# Nanobody mutations against a sigma-70 family factor

The target is a sigma-70 family RNA polymerase sigma factor from a Dehalococcoidia bacterium.

Target sequence: MTLQSTAAGHVVQLRGQTLVERARKMDPGAWEEIFAANHDAIYRYLLRRLGNRDVAEDVAADVFLNAVRGIERFRYQGIALRAWLYGIAHHLAVDHVRREVRRANSSGTLPGPTEAGGFADQVADRAEVVHALQYLTDEQQHVIVLRFFEGLSVAEVARVTQRREGAVKALQHRALRRMRSILTDGRANHG

Starting nanobody, numbered sequentially along the chain: QVQLQESGGGLVQAGGSLRLSCTVSGRGFGRAFMGWFRQAAGKGREFVAAMNTVLGITYHTDSVKGRFTISKDSAKNTMYLQMNSLKPEDTAVYYCAHWSPGYGNPYRPYSFNWGQGTQVTVSS

Co-folded model of the target and the binder:
């Protein structure tokens, strides 16, 4: 098997079966490669979205289960497999939050603030930023985490989200304005 | 290291039921996903059903929803697939799968394991 890289440093498998083709055949080695290459990025993404290490770990496992479930429908068109995995992660994060809100309303019990806040302080040096993310729409959170925590370009986020670059820029601009407002108000309110 | 052993396959008439079992040896389920896949003759392996062992969330492919139920017995380290209202198109080799992200445990890195498969044949 011969690996070739582009001028941009991407590694492309041009001979033999591609990683995706092997994964569709449920080759355990292919799935080990996919997990090894992508698991930390997906975990970091989910940690930013969900703010809890154990939950992020569990939902990350759900991402890869859904990837296995959905690999037959994955259409590679120059988009990295990781971009598709971020899409799955986004939807699962949204579903998890909605489920937790429904469960909390039904039981009358909400997670303790100190446990959620303490987790953020422990994992992220920027607890205030992680807190501010929670006030954004789901799509704004997705864009912000990809752009600024995972370091994707506007063009890459456009491909991941299946939006035009202008729409990504608009989401980003509105999200950053809201986060600035929350962080400024939060600092003014702290004694 | 996790090893998986499927059982419970066989020949059954359309409309009948079977229960597949997947026993996990070694450290047991752990913080993991477990699920079932199937492969009909001449076709690729496809997802059937799965469970997040921690969150308790289950998933089923559309064609088996309402007919198949995934469950577990943690004391026996065994996952089950109850298959009701079986149809000839359910005929396949059924594989158990287990994977674990392994975060925070240097003795248990992520792993992805398949069982050896058990044949289910549904006659008309």
């Amino acid at each position: 098997m011969t690996l070739q890289s582009t001028a941009a440093g991407h590694v492309v498998q041009l001979r033999g079966q591609t990683l995706v083709e092997r994964a569709r055949k449920m080759d355990p080695g292919a799935w080990e490669e996919i997990f090894a290459a992508n698991h930390d990025a997906i975990y970091r993404y989910l940690l930013r979205r969900l703010g809890n290490r154990d939950v992020a770990e569990d939902v990350a496992a759900d991402v890869f289960l859904n990837a296995v479930r959905g690999i037959e429908r994955f259409r590679y068109q120059g988009i990295a497999l990781r971009a598709w995995l971020y899409g799955i992660a986004h939807h699962l994060a949204v579903d998890h939050v909605r489920r937790e809100v429904r469960r909390a309303n039904s039981s009358g019990t909400l997670p303790g603030p100190t446990e959620a806040g303490g987790f953020a302080d422990q994992v992220a040096d920027r607890a205030e930023v992680v807190h501010a993310l929670q006030y954004l729409t789901d799509e704004q959170q997705h864009v912000i985490v990809l752009r600024f925590f995972e370091g994707l370009s506007v063009a890459e986020v456009a491909r991941v989200t299946q939006r035009r670059e202008g729409a990504v820029k608009a989401l980003q601009h509105r999200a950053l304005r809201r986060m600035r407002s929350i962080l400024t108000d939060g600092r003014a309110n702290h004694g | 290291q996790v090893q998986l052993q499927e059982s419970g396959g066989g020949l059954v008439q359309a409309g009948g039921s079977l229960r597949l079992s997947c026993t996990v040896s070694g450290r047991g389920f752990g913080r993991a996903f477990m699920g079932w896949f199937r492969q009909a003759a001449g076709k690729g392996r496809e997802f059937v059903a799965a469970m997040n062992t921690v969150l308790g969330i289950t998933y089923h492919t559309d064609s088996v929803k309402g007919r198949f139920t995934i469950s577990k017995d943690s004391a026996k380290n065994t996952m089950y697939l109850q298959m009701n209202s079986l149809k000839p198109e359910d005929t396949a080799v059924y594989y158990c799968a287990h994977w674990s992200p392994g975060y925070g445990n240097p003795y248990r890195p992520y792993s992805f394991n398949w069982g050896q498969g058990t044949q289910v044949t549904v006659s008309s």

Every structure and every effect on binding described here comes from computation, not from experiment.

## Variant 1: A50R

Problem: Would A50R be a step backward for this binder?

Solution: Yes, predicted binding worsens. The mutation replaces a small CDR2 alanine with a long, positively charged side chain. Neither version settles reliably on the target, so contacts cannot explain the loss. The starting design remains the incumbent, the best so far and the parent of the next variant.

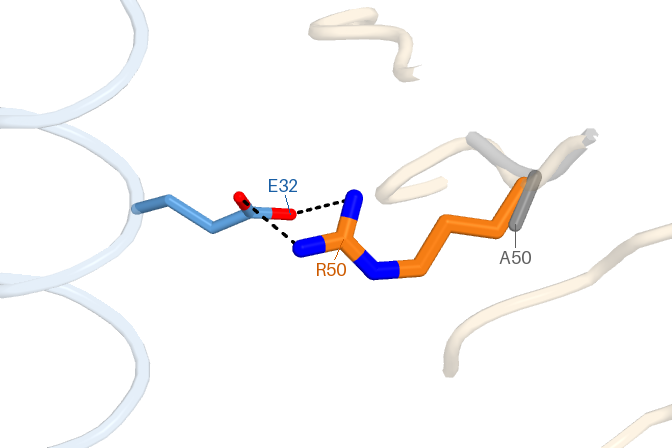
A50R near target E32, with the old binder laid onto the new pose; close-ups show old side chains in gray, new ones in orange and target residues in blue. Here and below, any dashes link polar atoms that lie close in one sampled model; a bond that most other predictions lack is treated as absent in the text.

## Variant 2: I57T, G102D, Y103F, Y110D

Problem: Predict the outcome of I57T, G102D, Y103F and Y110D on complex formation.

Solution: Complex formation is predicted to be disfavoured. CDR2 gains a polar threonine, while CDR3 gains acidic groups and loses aromatic surface. The pose stays uncertain, and no single mutation can be blamed. None is kept.

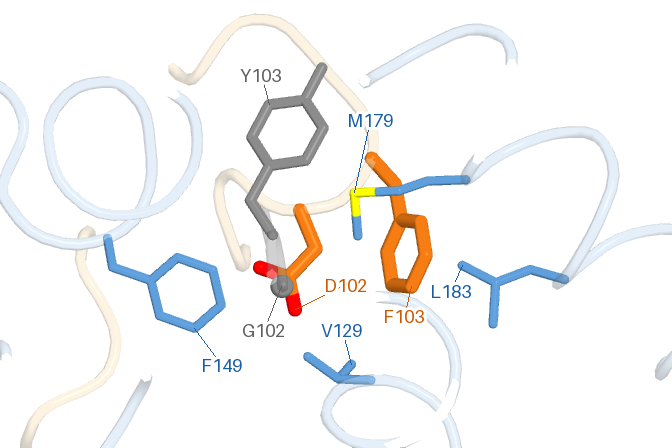
Y103F and G102D with target V129, F149, M179 and L183, the old binder laid onto the new pose.

## Variant 3: A50Y

Problem: Should A50Y be avoided?

Solution: Yes, computed binding drops, and alanine stays. Arginine and tyrosine are chemically different but both large, so this CDR2 position may have little room. Without a dependable pose, that is only a guess.

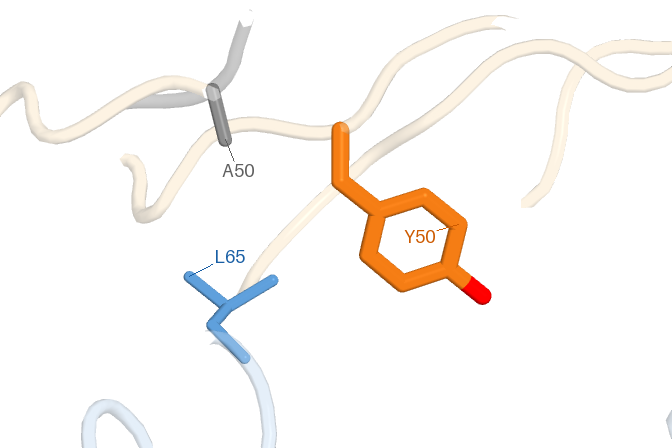
A50Y with target L65.

## Variant 4: Y103K

Problem: Would Y103K be considered an affinity-maturing change?

Solution: No, it erodes predicted affinity. A CDR3 aromatic ring gives way to a flexible, charged chain, but neither has trustworthy contacts to compare. The incumbent stands.

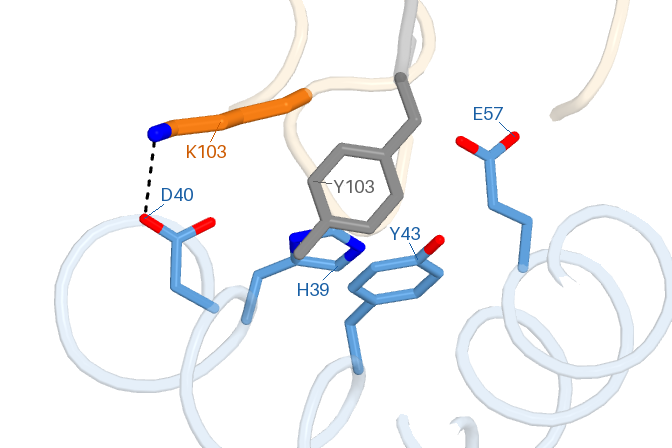
Y103K with target H39, D40, Y43 and E57.

## Variant 5: F112L

Problem: Does F112L do anything to binding at all?

Solution: Yes, it is predicted to weaken it. Leucine keeps this CDR3 position hydrophobic but lacks phenylalanine's flat ring. The binder's placement is still unresolved, leaving the cause open, and F112 is retained.

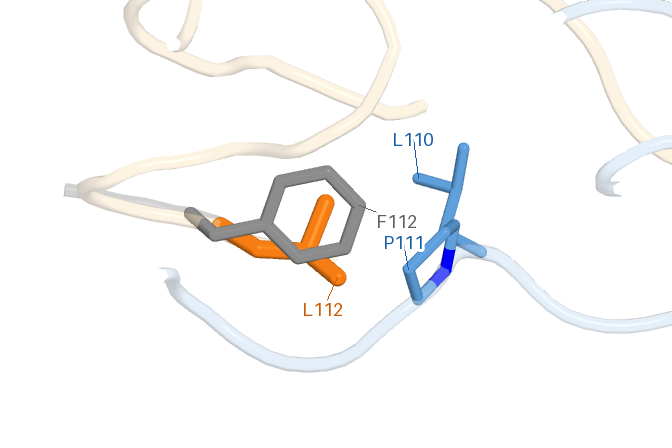
F112L with target L110 and P111, the old binder laid onto the new pose.

## Variant 6: I57L, P101L, Y107S, P109Y

Problem: Would combining I57L, P101L, Y107S and P109Y set the binder back?

Solution: No, it is a predicted step forward, and a credible pose now emerges. In CDR3, L101 rests against target F35, H39 and A61, a largely nonpolar patch that suits leucine. In CDR2, L57 only grazes target D62, while S107 and Y109 in CDR3 make no consistent contact.

L101 is the most visible contributor, but exchanging prolines may also reshape the loop, so the credit belongs to the set. This variant becomes the incumbent.

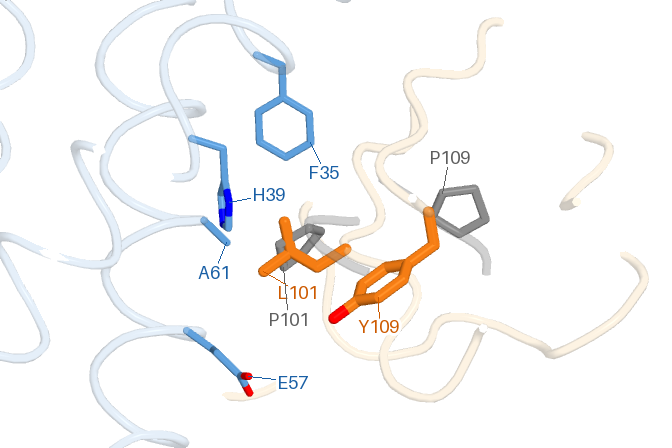
P101L and P109Y with target F35, H39, E57 and A61.

## Variant 7: F33Y, Y59H, S100F, S111M

Problem: What do F33Y, Y59H, S100F and S111M together do to complex formation?

Solution: It is predicted to be strongly disfavoured. In the incumbent, F33 in CDR1 lies against target A61, D62 and L65, and Y59 in CDR2 against target L65 and R69. The CDR3 serines have no lasting contacts. The variant loses its defined pose, perhaps because both rings on target L65 change, though the bulk added to CDR3 could also matter. The set is discarded.

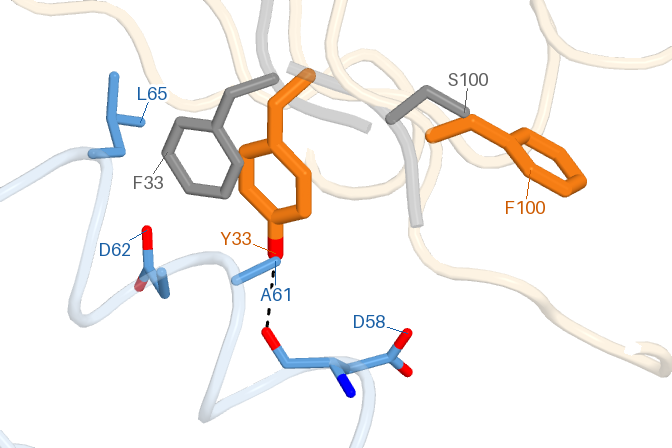
F33Y and S100F with target D58, A61, D62 and L65.

## Variant 8: R31M, L101I, Y103D, F112Y

Problem: Should the combination of R31M, L101I, Y103D and F112Y be avoided?

Solution: Yes, predicted binding drops sharply. Beforehand, R31 in CDR1 forms a salt bridge with target D58, L101 covers the patch around target F35, Y103 hydrogen-bonds to the backbone of target E57, and F112 leans on target W31. Afterwards no reliable pose remains.

Removing a positive charge and adding a negative one plausibly suits the target's acidic stretch poorly, but the effects cannot be separated. The incumbent holds.

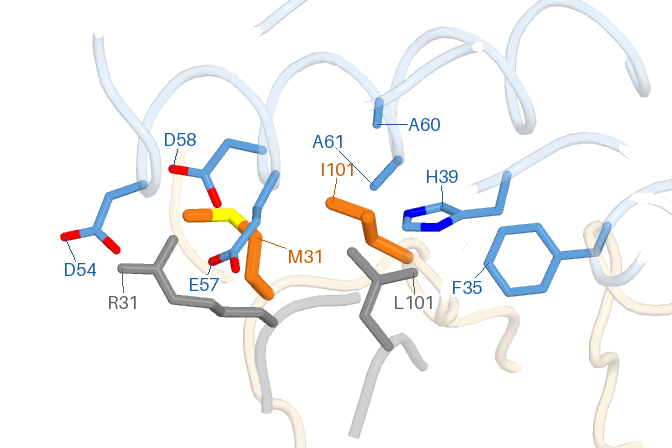
L101I and R31M with target F35, H39, D54, E57, D58, A60 and A61, the variant laid onto the earlier design's pose.

## Variant 9: Y59R

Problem: Would Y59R count as affinity maturation?

Solution: No, modelled affinity falls. Y59 packs against target L65 and R69, whereas arginine leaves the pose uncertain. Tyrosine's ring probably offers these side chains a firm surface that a flexible chain cannot. Y59 stays.

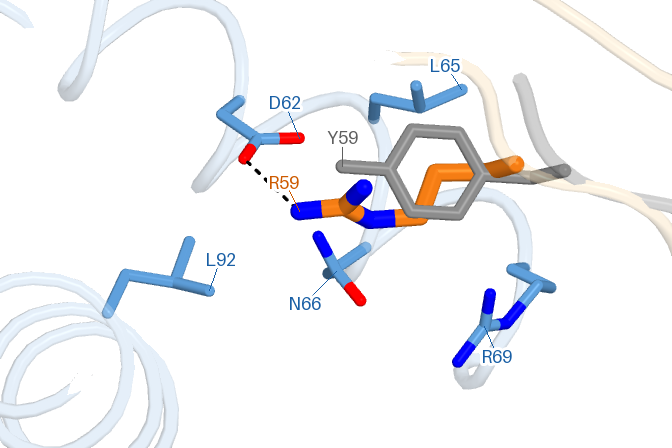
Y59R with target D62, L65, N66, R69 and L92.

## Variant 10: F112D

Problem: Does F112D make any difference to binding?

Solution: Yes, it greatly weakens predicted binding. F112 sits against target W31, and with aspartate the binder has no convincing placement. A small, charged group is a poor partner for tryptophan. Together with the earlier leucine result, this suggests that the aromatic ring matters, and it is retained.

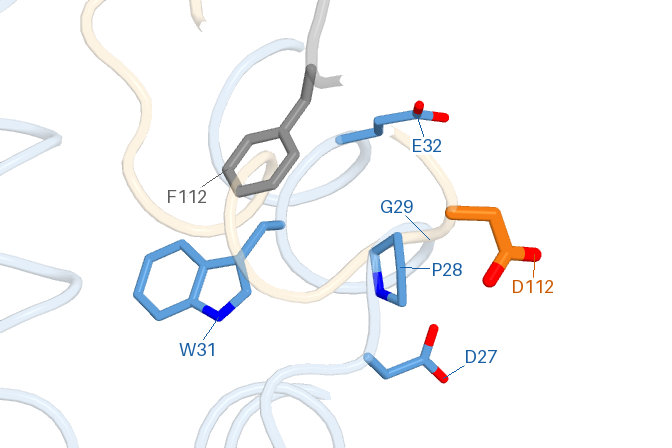
F112D with target D27, P28, G29, W31 and E32, the variant laid onto the earlier design's pose.

## Variant 11: Y59H

Problem: Would Y59H on its own be a step backward?

Solution: Yes, computed binding worsens. Histidine is aromatic but smaller and more polar, and seems unable to replace tyrosine against target L65 and R69. This mutation alone is enough to unsettle the pose, although the loss is smaller than in variant 7, where its companions presumably added to the damage. The incumbent is unchanged.

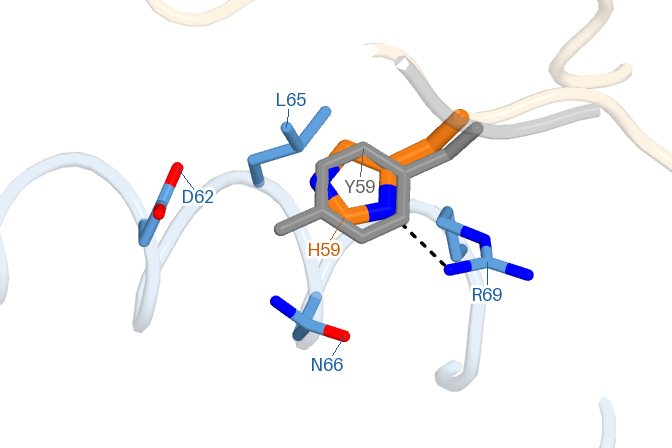
Y59H with target D62, L65, N66 and R69.

## Variant 12: W99L

Problem: Predict the effect of W99L on complex formation.

Solution: Complex formation is predicted to be favoured. In CDR3, W99 contacts target L65 and V68, while L99 keeps L65 and trades V68 for F35. Elsewhere, binder L101 reaches target F64, and the backbone of binder F112 gains a hydrogen bond to target E32. A smaller hydrophobic side chain may let the loop seat more closely. W99L joins the incumbent.

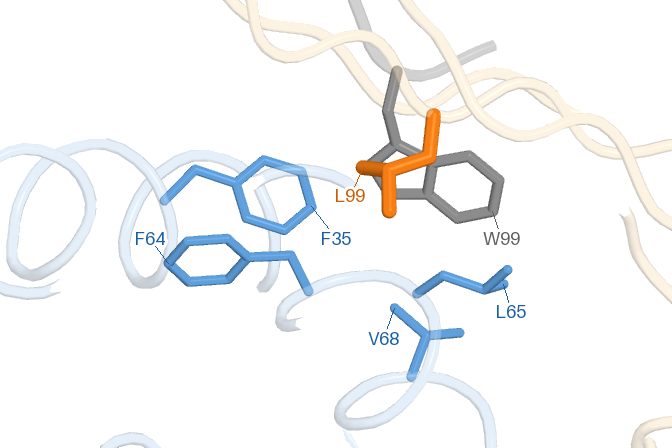
W99L with target F35, F64, L65 and V68.

## Variant 13: F33M, N52R, S111W, F112H

Problem: Is the set F33M, N52R, S111W and F112H one to avoid?

Solution: Yes, predicted binding falls steeply. In the incumbent, F33 meets target L65, N52 in CDR2 hydrogen-bonds to the backbone of target D58, S111 brushes target E32 and F35, and F112 packs against target P28 and W31. The variant cannot be placed with confidence. Replacing both phenylalanines and enlarging two small residues could each disturb the fit, so the blame is unassigned and none is kept.

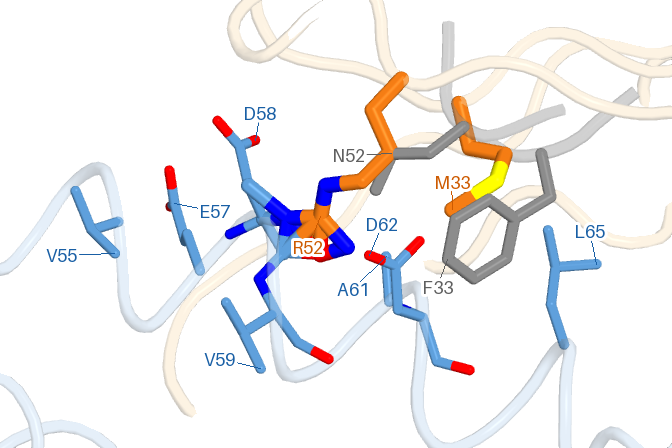
N52R and F33M with target V55, E57, D58, V59, A61, D62 and L65.

## Variant 14: Y110F

Problem: Would Y110F be considered an affinity-maturing change?

Solution: No, it erodes computed affinity. Y110 in CDR3 lies on target F35 and A36, but without its hydroxyl the ring shifts to target W31, E32 and F35. The salt bridge from binder R31 to target E57 disappears, as does the backbone hydrogen bond from binder F112 to target E32. The hydroxyl may help position the ring and its loop. Tyrosine stays.

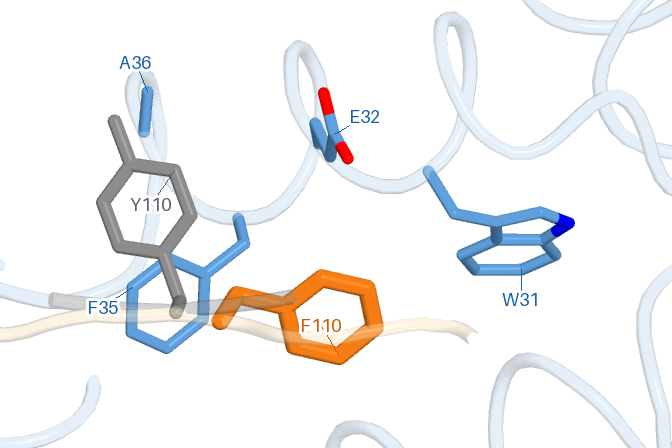
Y110F with target W31, E32, F35 and A36.

## Variant 15: A32G

Problem: Does A32G do anything to binding at all?

Solution: Yes, it is predicted to strengthen it. A32 in CDR1 has no stable contact, and G32 only skims target A61. Binder L55 gains packing against target V59, while binder L101 loses target H39. These shifts do not clearly explain the gain, though glycine may give the loop room or flexibility to settle. This variant is the new incumbent.

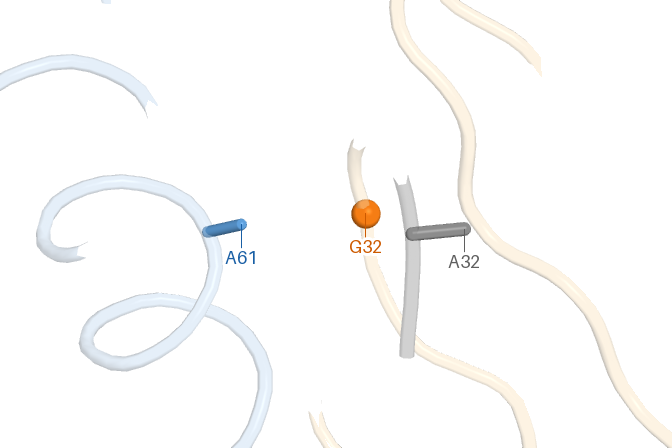
A32G with target A61.

## Variant 16: N52K

Problem: Would N52K be a step backward for this binder?

Solution: Yes, modelled binding worsens. N52 hydrogen-bonds to target D62 and the backbone of target D58. Lysine keeps the backbone bond, packs against both residues and forms a salt bridge with D62, while binder L99 gains target F64.

However, binder F33, V54 and L55 lose their packing on target V68, D58 and V59, respectively. The longer side chain appears to displace its neighbours, at a cost the salt bridge does not repay. N52 is retained.

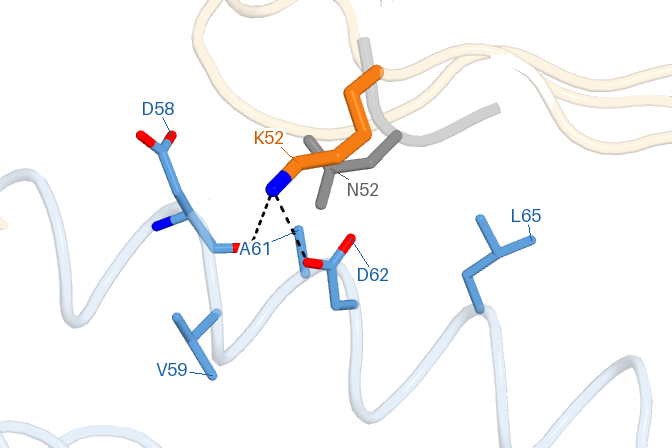
N52K with target D58, V59, A61, D62 and L65.

## Variant 17: Y59D

Problem: Predict the outcome of Y59D on complex formation.

Solution: It is predicted to be heavily disfavoured. Y59 now hydrogen-bonds to target D62 and spans target D62, L65, N66 and R69. Aspartate forms a salt bridge with R69 but gives up the rest. Binder L55 also loses target V59, and binder L57 loses target R99. As with arginine and histidine, the likely problem is losing tyrosine's broad coverage. The incumbent stands.

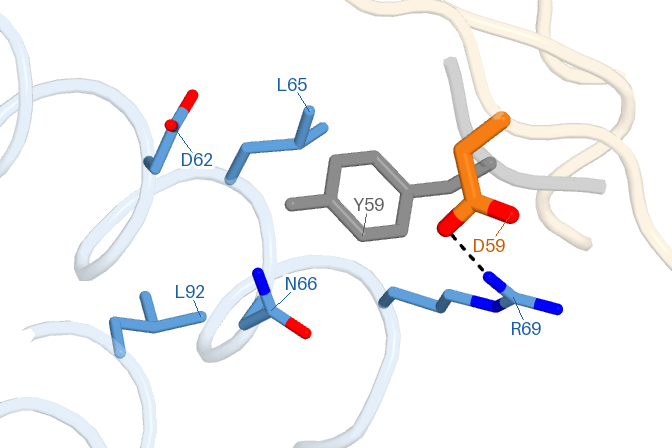
Y59D with target D62, L65, N66, R69 and L92.

## Variant 18: Y110F

Problem: Should Y110F be avoided in the incumbent that carries G32?

Solution: Yes, predicted binding drops. Here Y110 packs on target F35, A36 and H39 and hydrogen-bonds to H39. Phenylalanine loses that bond and again slides to target W31, E32 and F35.

Binder Y59 gains a hydrogen bond to target N66, and binder Y103 and R108 reach target H39. In exchange, binder A50, L55 and L99 lose target L65, V59 and F35, respectively. Since variant 14 suffered without an H39 bond to lose, ring placement probably matters beyond that one bond. Y110 stays.

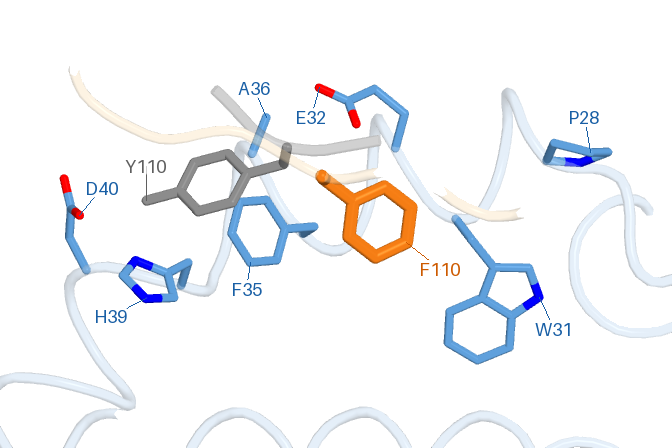
Y110F with target P28, W31, E32, F35, A36, H39 and D40.

## The final design

The best design is variant 15, carrying A32G, I57L, W99L, P101L, Y107S and P109Y. Its predicted binding is far better than the starting design's, and its modelled interface is moderately confident.

Final sequence: QVQLQESGGGLVQAGGSLRLSCTVSGRGFGRGFMGWFRQAAGKGREFVAAMNTVLGLTYHTDSVKGRFTISKDSAKNTMYLQMNSLKPEDTAVYYCAHLSLGYGNPSRYYSFNWGQGTQVTVSS

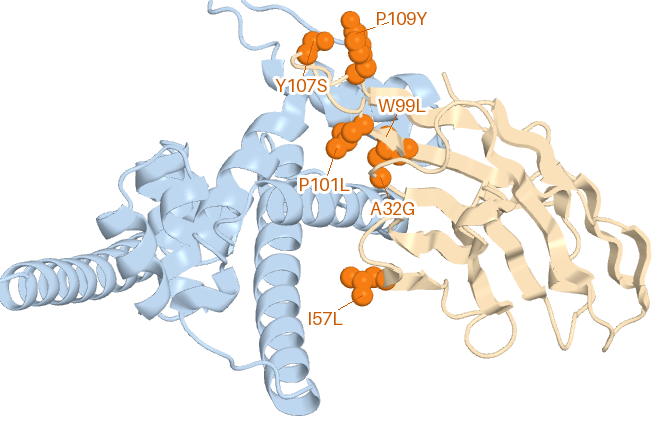
The whole final complex, with the target in pale blue, the binder in pale orange and side chains that differ from the start as orange spheres.

## What this target wants from a binder

The predictions favor hydrophobic coverage of a mostly helical surface. Binder L99, L101 and Y110 gather around target F35, with leucine preferred to tryptophan at 99 and tyrosine to phenylalanine at 110. Binder F112 supplies a nonpolar ring against target P28 and W31, while F33 covers target F64, L65 and V68. The binder's framework contributes too, with F37, R45 and W114 on target M26, and F47 on target R69.

Along the target's acidic stretch, the models pair binder R31 with D54, E57 and D58, and favor a compact asparagine at binder position 52 to hydrogen-bond with D58 and D62. Binder position 59 does best with tyrosine, which offers both a broad ring and a hydrogen bond. Small residues are favored at binder positions 32 and, more tentatively, 50.

The predictions argue against replacing binder Y59, Y110 or F112, and against trading packing for charge: the new salt bridges at positions 52 and 59 both come with lost packing and weaker computed binding.